# Design review: a minibinder for a Pseudomonas I78 family peptidase inhibitor

The starting design was a 94-residue helical minibinder that rested three helices against its target, a peptidase inhibitor I78 family protein from Pseudomonas.

Target sequence: MSIDLQQHLDTAKQYVGQQYSEELRAELANKTGLAVRPRGIGYIMTRDYNPARINLLVENEIITHVTMGN

Starting design: SPSAFLAAAVDFVLFLYQDLGDERGVKAALRRALGARTPDEARRVIRETLPKSGLSDAYVDVLARAAVQPEAREFYRSVLSGSLREAIREAFAQ

Backbone model:
């Protein structure tokens, strides 16, 4: 993972523990310049492959983990 | 942090749930995936269980390579033995 991608992942990790919202998704996307999507039961995932996408795993409306890619 | 293989395994299960809308169908697809021993076999199962998906070949490859890894297969077994929600929670627990 490149230094730039790791820095973006570290930025995204600051959101763990917060309640997911579209405003928060858009804020993180704006800060990083990367696509951001929620992941979890009840969240629709698009089928495109994007190795530079930030994924916010959401459970019970709370961001529990972040991953990069897919 | 979850490994890339575990993350891809969770993606596959979420895509299945998105398409099928129930855990019973997801579990049936995972039993088929556990029968696959090579990436090529896993690729066929993924295409058969997500037939209208629009998944790119690159995404199918990621899912297939993960599906033959012990970590992903262990995750599939945890879904089979319990619930989708609990298995995902446990996969990411620290």
């Amino acid at each position: 993972m490149s230094i730039d991608l790791q820095q973006h992942l570290d930025t995204a990790k600051q959101y763990v523990g917060q309640q997911y919202s579209e405003e928060l998704r858009a804020e993180l996307a704006n800060k990083t310049g990367l696509a951001v999507r929620p992941r979890g039961i009840g969240y629709i995932m698009t089928r495109d492959y994007n190795p530079a996408r930030i994924n916010l795993l959401v459970e019970n409306e709370i961001i529990t983990h972040v991953t990069m890619g897919n | 942090s979850p490994s890339a293989f575990l993350a891809a395994a969770v993606d596959f299960v979420l895509f299945l749930y998105q398409d099928l809308g129930d855990e019973r169908g997801v579990k049936a697809a995972l039993r088929r995936a556990l029968g696959a021993r090579t990436p090529d076999e896993a690729r066929r199962v993924i295409r058969e269980t997500l037939p209208k998906s629009g998944l790119s070949d690159a995404y199918v490859d990621v899912l297939a390579r993960a599906a033959v890894q012990p970590e992903a297969r262990e995750f599939y077994r945890s879904v089979l033995s319990g619930s989708l929600r609990e298995a995902i929670r446990e996969a990411f627990a620290q």

All structures and outcomes described here were computed, and none was verified by measurement.

Helix 1 formed the centre of the interface. Its Asp11 and Asp19 paired with target Arg39 and Arg47, respectively, while its Leu14 and Phe15 lay against target Met45. Helix 4 covered target Tyr49, and helix 6 reached target Ile41, Leu57, Glu59 and His65.

Each mutant was made from, and compared with, the best design so far. Substitutions were carried forward only where stated.

## 1. p.Leu84Ile

Applied to this binder, p.Leu84Ile was predicted to be roughly neutral for binding. Both isomers made hydrophobic contact from helix 6 to target Ile41, and nearby packing shifted with no evident net benefit.

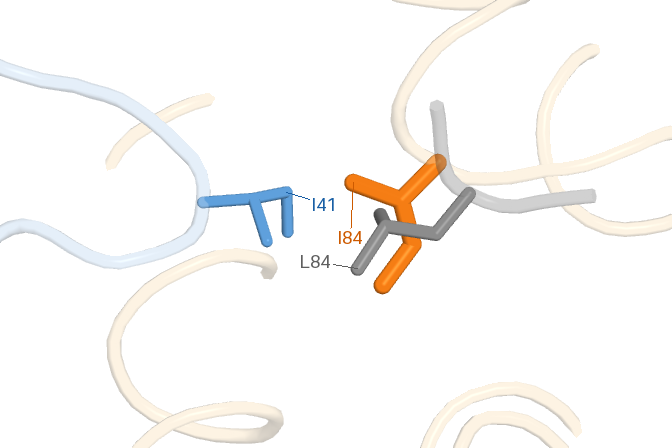
The p.Leu84Ile substitution beside target Ile41, with the old side chain gray, the new one orange and the target blue. Here and below, any dashes link polar atoms that lie close in one sampled model; the description keeps to bonds found in a majority of the models.

## 2. p.Leu84Val

Following p.Leu84Val, the complex showed about the same predicted binding. The shorter valine still reached target Ile41, suggesting that this position accepted aliphatic side chains of several shapes.

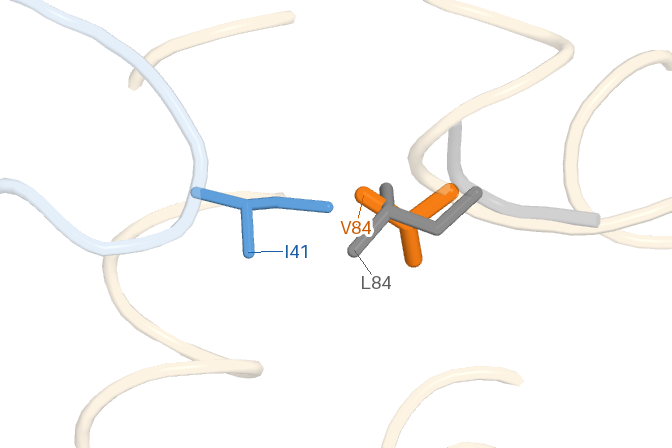
The p.Leu84Val substitution beside target Ile41.

## 3. p.Gln18Ser

The expectation was that p.Gln18Ser strengthened binding, and it was carried forward. On helix 1, glutamine had touched target Ile44 and hydrogen-bonded to the target's Met45 backbone, whereas serine only grazed target Arg47. Those local losses did not explain the gain, which may have come from a new salt bridge between binder Asp11 and target Arg37.

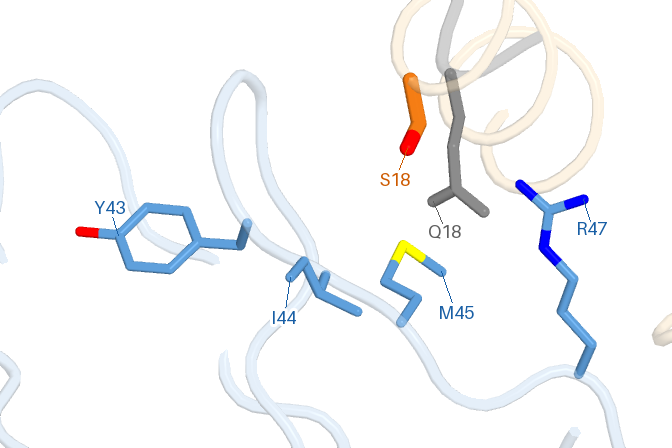
The p.Gln18Ser substitution with target Ile44, Met45 and Arg47.

## 4. p.Ser18Gln, p.Ser56Val and p.Tyr59Gln

Together, p.Ser18Gln, p.Ser56Val and p.Tyr59Gln were predicted to be highly detrimental to binding. Binder Gln18 regained its contacts, but the bridge to target Arg37 disappeared. In helix 4, Tyr59 had hydrogen-bonded to that arginine and lain across target Arg47, Asp48, Tyr49 and Asn70. Glutamine reached only target Tyr49, as did the new loop valine. Both the reversal and the missing ring may have contributed.

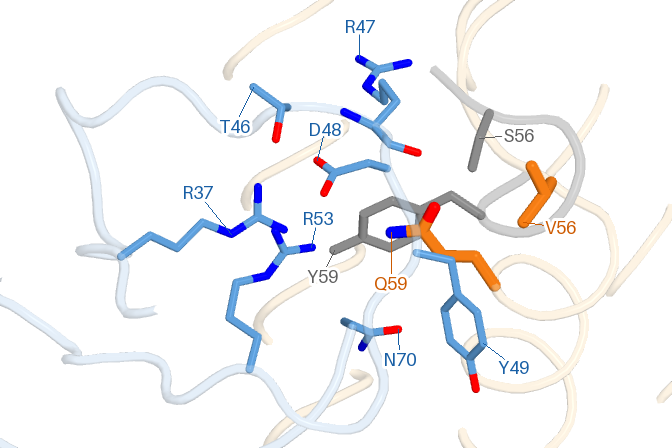
The p.Tyr59Gln and p.Ser56Val substitutions near target Arg37, Arg47 and Tyr49.

## 5. p.Leu14Met

Following p.Leu14Met, modelled binding was greatly impaired. Leucine had nestled among target Arg39, Gly40, Ile41 and Met45, of which methionine kept only Met45. Binder Asp11 and Tyr59 also lost their bonds to target Arg37. Hydrophobicity alone seemed insufficient here, with leucine's branched shape fitting better than a flexible, unbranched chain.

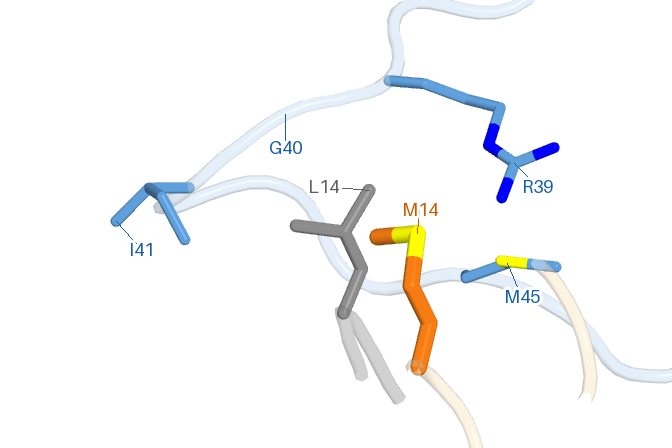
The p.Leu14Met substitution among target Arg39, Gly40, Ile41 and Met45.

## 6. p.Ala7Asn and p.Ala8Ser

The prediction was that p.Ala7Asn and p.Ala8Ser strengthened binding, and both were kept. These helix 1 alanines had only skimmed the surface. Binder Asn7 now hydrogen-bonded to target Arg39 through both backbone and side chain, and binder Ser8 bonded to target Asn70. Small polar groups appeared to suit this polar patch, although neither was tested alone.

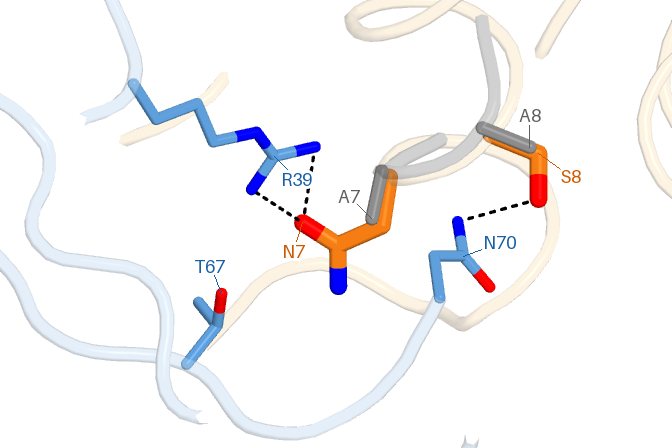
The p.Ala7Asn and p.Ala8Ser substitutions with target Arg39, Thr67 and Asn70.

## 7. p.Phe15Glu and p.Arg89Lys

Applied jointly, p.Phe15Glu and p.Arg89Lys were predicted to harm binding severely. Glutamate kept phenylalanine's packing partners and added a salt bridge to target Arg47, but the lysine in helix 6 lost arginine's bridge to target Glu59. Binder Tyr59 also let go of target Arg37 and Tyr49. Placing a charge against hydrophobic target Met45 may have been a further cost.

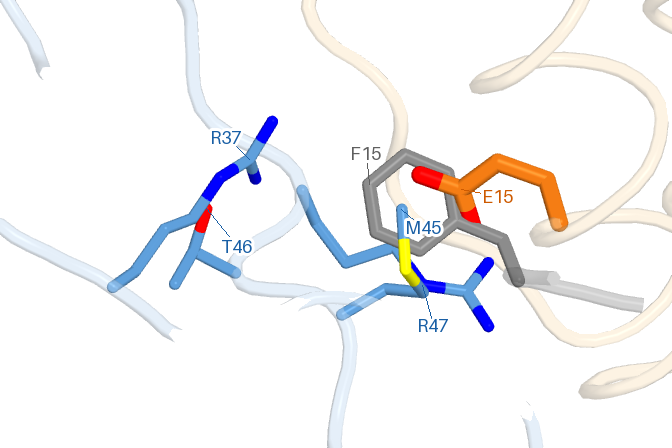
The p.Phe15Glu substitution near target Met45 and Arg47.

## 8. p.Ala4Pro, p.Ala33Ile and p.Phe92Met

After p.Ala4Pro, p.Ala33Ile and p.Phe92Met, the complex showed weaker predicted binding. In helix 6, methionine still touched target Leu57 and His65, but the backbone hydrogen bond to the latter was gone. Binder positions 4 and 33 had no stable target contact before or after, so any effect from them was probably on the binder's own helices.

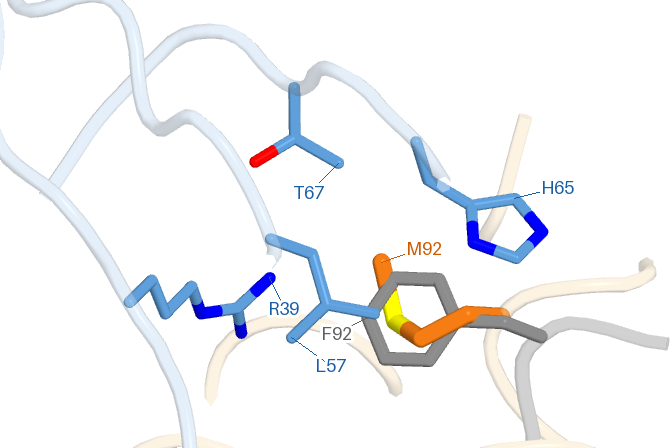
The p.Phe92Met substitution beside target Leu57, His65 and Thr67.

## 9. p.Pro2Ile, p.Phe15Leu and p.Ala58Glu

The combination of p.Pro2Ile, p.Phe15Leu and p.Ala58Glu was expected to strengthen binding, and all three were carried forward. Near the N-terminus, isoleucine settled on target Thr67, where proline had lacked a lasting contact. Leucine retained target Met45 and Arg47, and the helix 4 glutamate retained target Tyr49. Binder Asn7 gained hydrogen bonds to target Thr67 and the Gly69 backbone, although binder Tyr59 lost its bond to target Arg37. Firmer anchoring of the N-terminal end was plausible, but no single substitution could be credited.

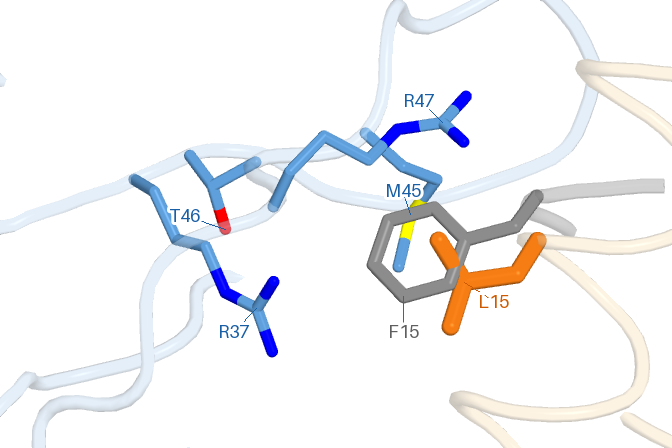
The p.Phe15Leu substitution near target Met45 and Arg47.

## 10. p.Ile2Leu, p.Ser56Leu and p.Phe92Tyr

In this binder, p.Ile2Leu, p.Ser56Leu and p.Phe92Tyr were predicted to be strongly detrimental to binding. Binder Leu2 stayed on target Thr67, and binder Leu56 met target Asp48, where serine had hardly engaged. Tyrosine hydrogen-bonded to target Arg39 but gave up packing with target Thr67 and the backbone bond to target His65. These exchanges did not clearly explain so large a drop.

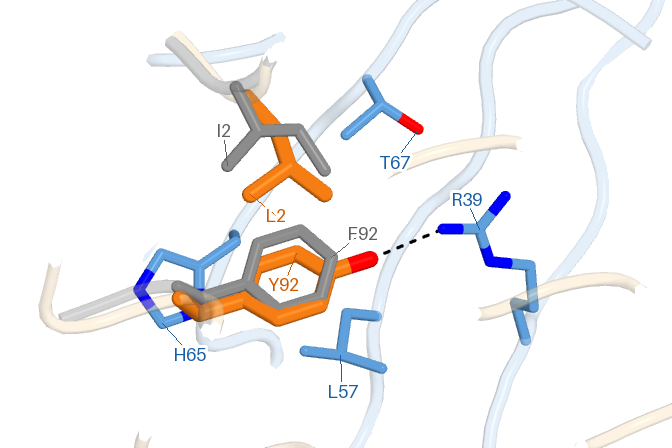
The p.Phe92Tyr and p.Ile2Leu substitutions with target Arg39, Leu57, His65 and Thr67.

## 11. p.Asn7Leu, p.Leu15Asn and p.Val62Ala

Following p.Asn7Leu, p.Leu15Asn and p.Val62Ala, computed binding fell sharply. Binder Leu7 touched target Gly69 and Asn70 but could not replace asparagine's hydrogen bonds. Binder Asn15 traded hydrophobic packing for a bond to target Arg47, while binder Ala62 still reached target Tyr49. The bridge to target Arg37 also broke. Swapping polar and hydrophobic positions along helix 1 probably mismatched both patches.

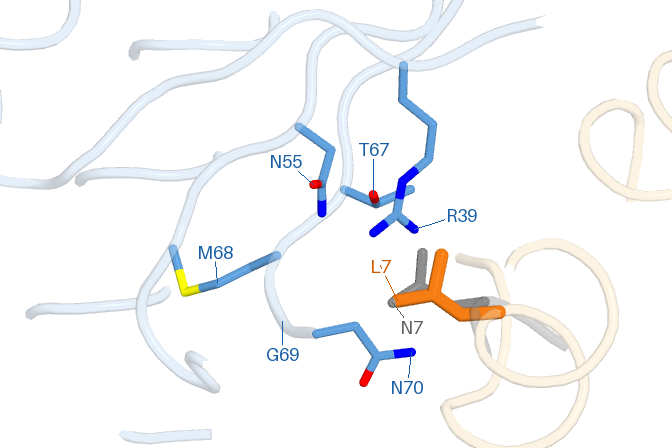
The p.Asn7Leu substitution near target Arg39, Thr67, Gly69 and Asn70.

## 12. p.Asp11Asn, p.Leu14Gln and p.Tyr59Leu

The expectation was that p.Asp11Asn, p.Leu14Gln and p.Tyr59Leu greatly weakened binding. No reliable placement emerged, so new contacts could not be read. The mutant had removed the charge facing target Arg37 and Arg39, made a central hydrophobic position polar and lost the ring against target Tyr49.

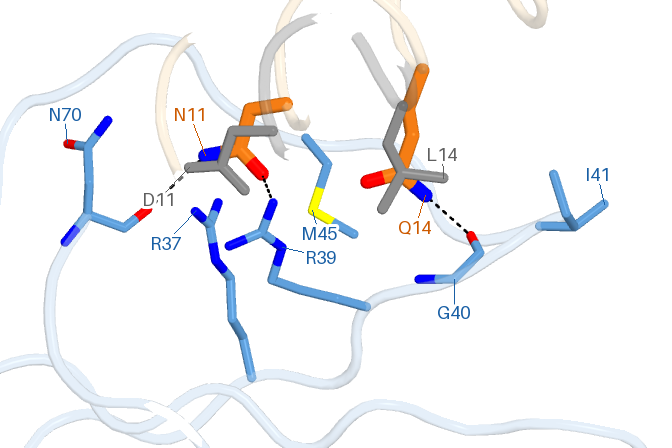
The p.Asp11Asn and p.Leu14Gln substitutions with target Arg37, Arg39, Ile41 and Met45.

## 13. p.Leu14Glu and p.Arg85Glu

Applied together, p.Leu14Glu and p.Arg85Glu were predicted to be very damaging to binding, leaving the binder's position uncertain. Both original side chains had leaned on target Ile41, a hydrophobic neighbour likely to disfavour carboxylates.

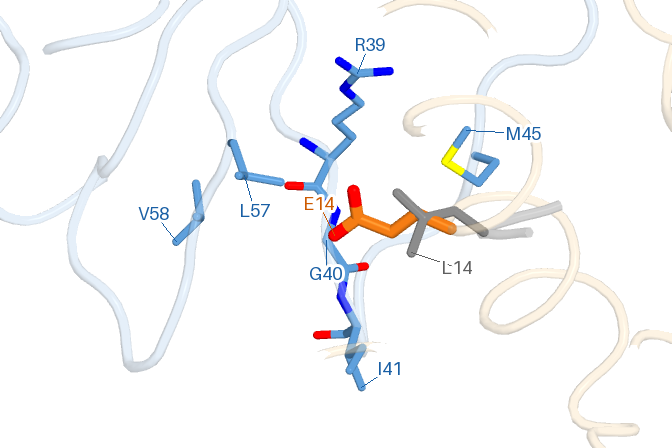
The p.Leu14Glu substitution, laid onto the earlier pose, near target Arg39, Ile41 and Met45.

## 14. p.Asp11Thr

Following p.Asp11Thr, modelled binding was far poorer, with no dependable arrangement of the complex. Aspartate had bridged target Arg37 and Arg39, touched target Met45 and hydrogen-bonded to target Asn70. Neutral threonine could not form salt bridges, so this lone substitution pointed to the carboxylate as an anchor.

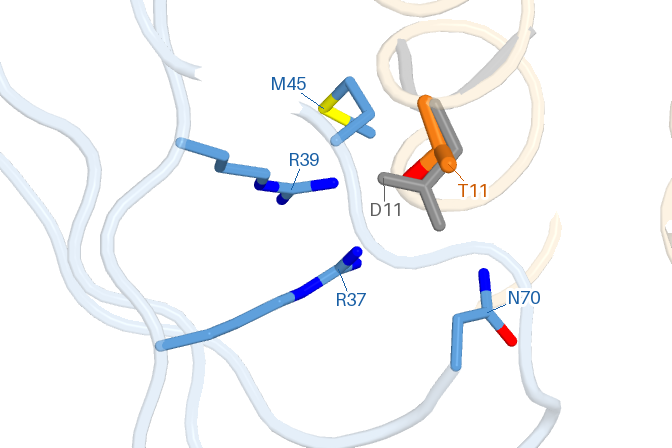
The p.Asp11Thr substitution, overlaid on the earlier pose, with target Arg37, Arg39, Met45 and Asn70.

## 15. p.Ser8Lys and p.Arg85Tyr

The prediction was that p.Ser8Lys and p.Arg85Tyr weakened binding substantially. The binder adopted a different pose, in which lysine lacked serine's bond to target Asn70 and tyrosine met target Pro51 instead of Ile41. Either replacement may have fitted the original site poorly.

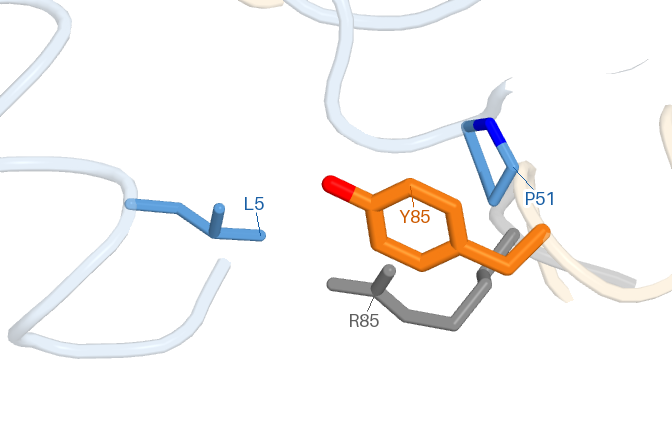
The p.Arg85Tyr substitution near target Leu5 and Pro51, with the old binder laid onto the new pose.

## 16. p.Asn7Gln, p.Ser8Ala and p.Glu58Gln

In combination, p.Asn7Gln, p.Ser8Ala and p.Glu58Gln were predicted to be highly detrimental to binding. Binder Gln7 still bonded to target Arg39 and Thr67, but the hydrogen bonds involving either backbone vanished. Alanine lost the bond to target Asn70, and binder Ile2 left target Thr67, while binder Gln58 stayed on target Tyr49. The polar network seemed to depend on precise geometry.

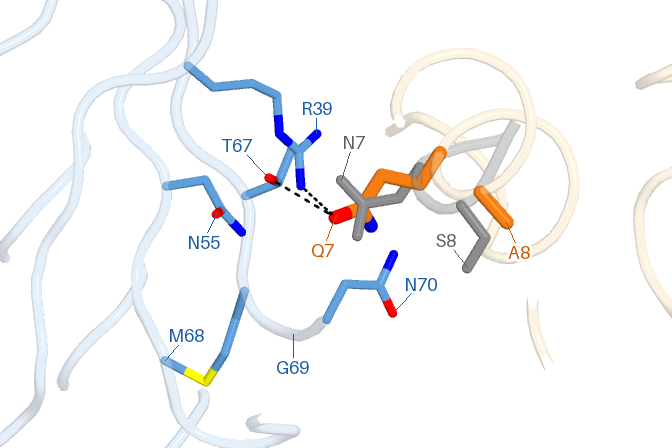
The p.Asn7Gln and p.Ser8Ala substitutions with target Arg39, Thr67, Gly69 and Asn70.

## 17. p.Leu15Asn, p.Asp19Asn and p.Arg89Lys

After p.Leu15Asn, p.Asp19Asn and p.Arg89Lys, the complex showed much weaker predicted binding, and the pose shifted. Binder Asn15 kept target Met45 but not Arg47. Binder positions 19 and 89 lost their salt bridges to target Arg47 and Glu59, respectively, which may have loosened two separate parts of the interface.

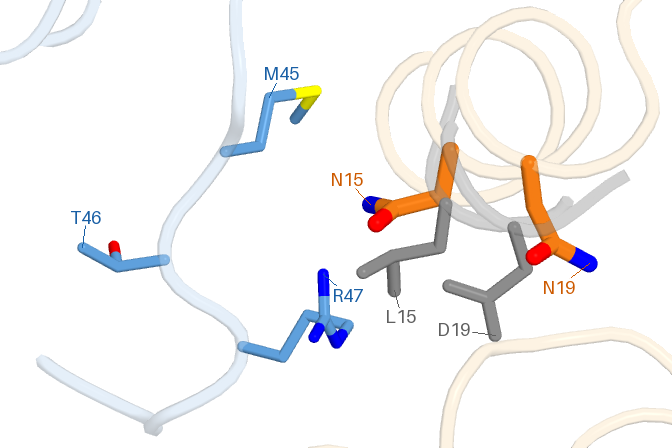
The p.Leu15Asn and p.Asp19Asn substitutions near target Met45, Thr46 and Arg47.

## The best design and what the predictions favored

Mutant 9 was best overall, with a confidently modelled interface and far better predicted binding than the start. It carried p.Pro2Ile, p.Ala7Asn, p.Ala8Ser, p.Phe15Leu, p.Gln18Ser and p.Ala58Glu.

Final design: SISAFLNSAVDFVLLLYSDLGDERGVKAALRRALGARTPDEARRVIRETLPKSGLSDEYVDVLARAAVQPEAREFYRSVLSGSLREAIREAFAQ

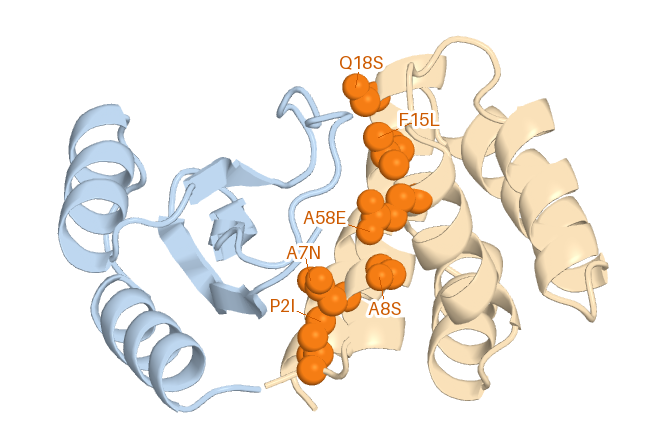
The final complex, with the target pale blue, the binder pale orange and side chains differing from the start as orange spheres.

Single substitutions gave the clearest guidance. The predictions favored aspartate at binder position 11 against target Arg37 and Arg39, leucine at 14 against target Ile41 and Met45, and serine over glutamine at 18. Binder position 84 accepted leucine, isoleucine or valine.

Combined substitutions more tentatively favored the binder's short hydrogen-bonding Asn7 and Ser8, hydrophobic Ile2 and Leu15, aromatic Tyr59 and Phe92, and salt-bridging Asp19 and Arg89. The predictions argued against neutralizing the acids facing the target's arginines, reshaping binder Leu14, putting polar groups at binder positions 14 or 15, or lengthening the side chains at 7 and 8.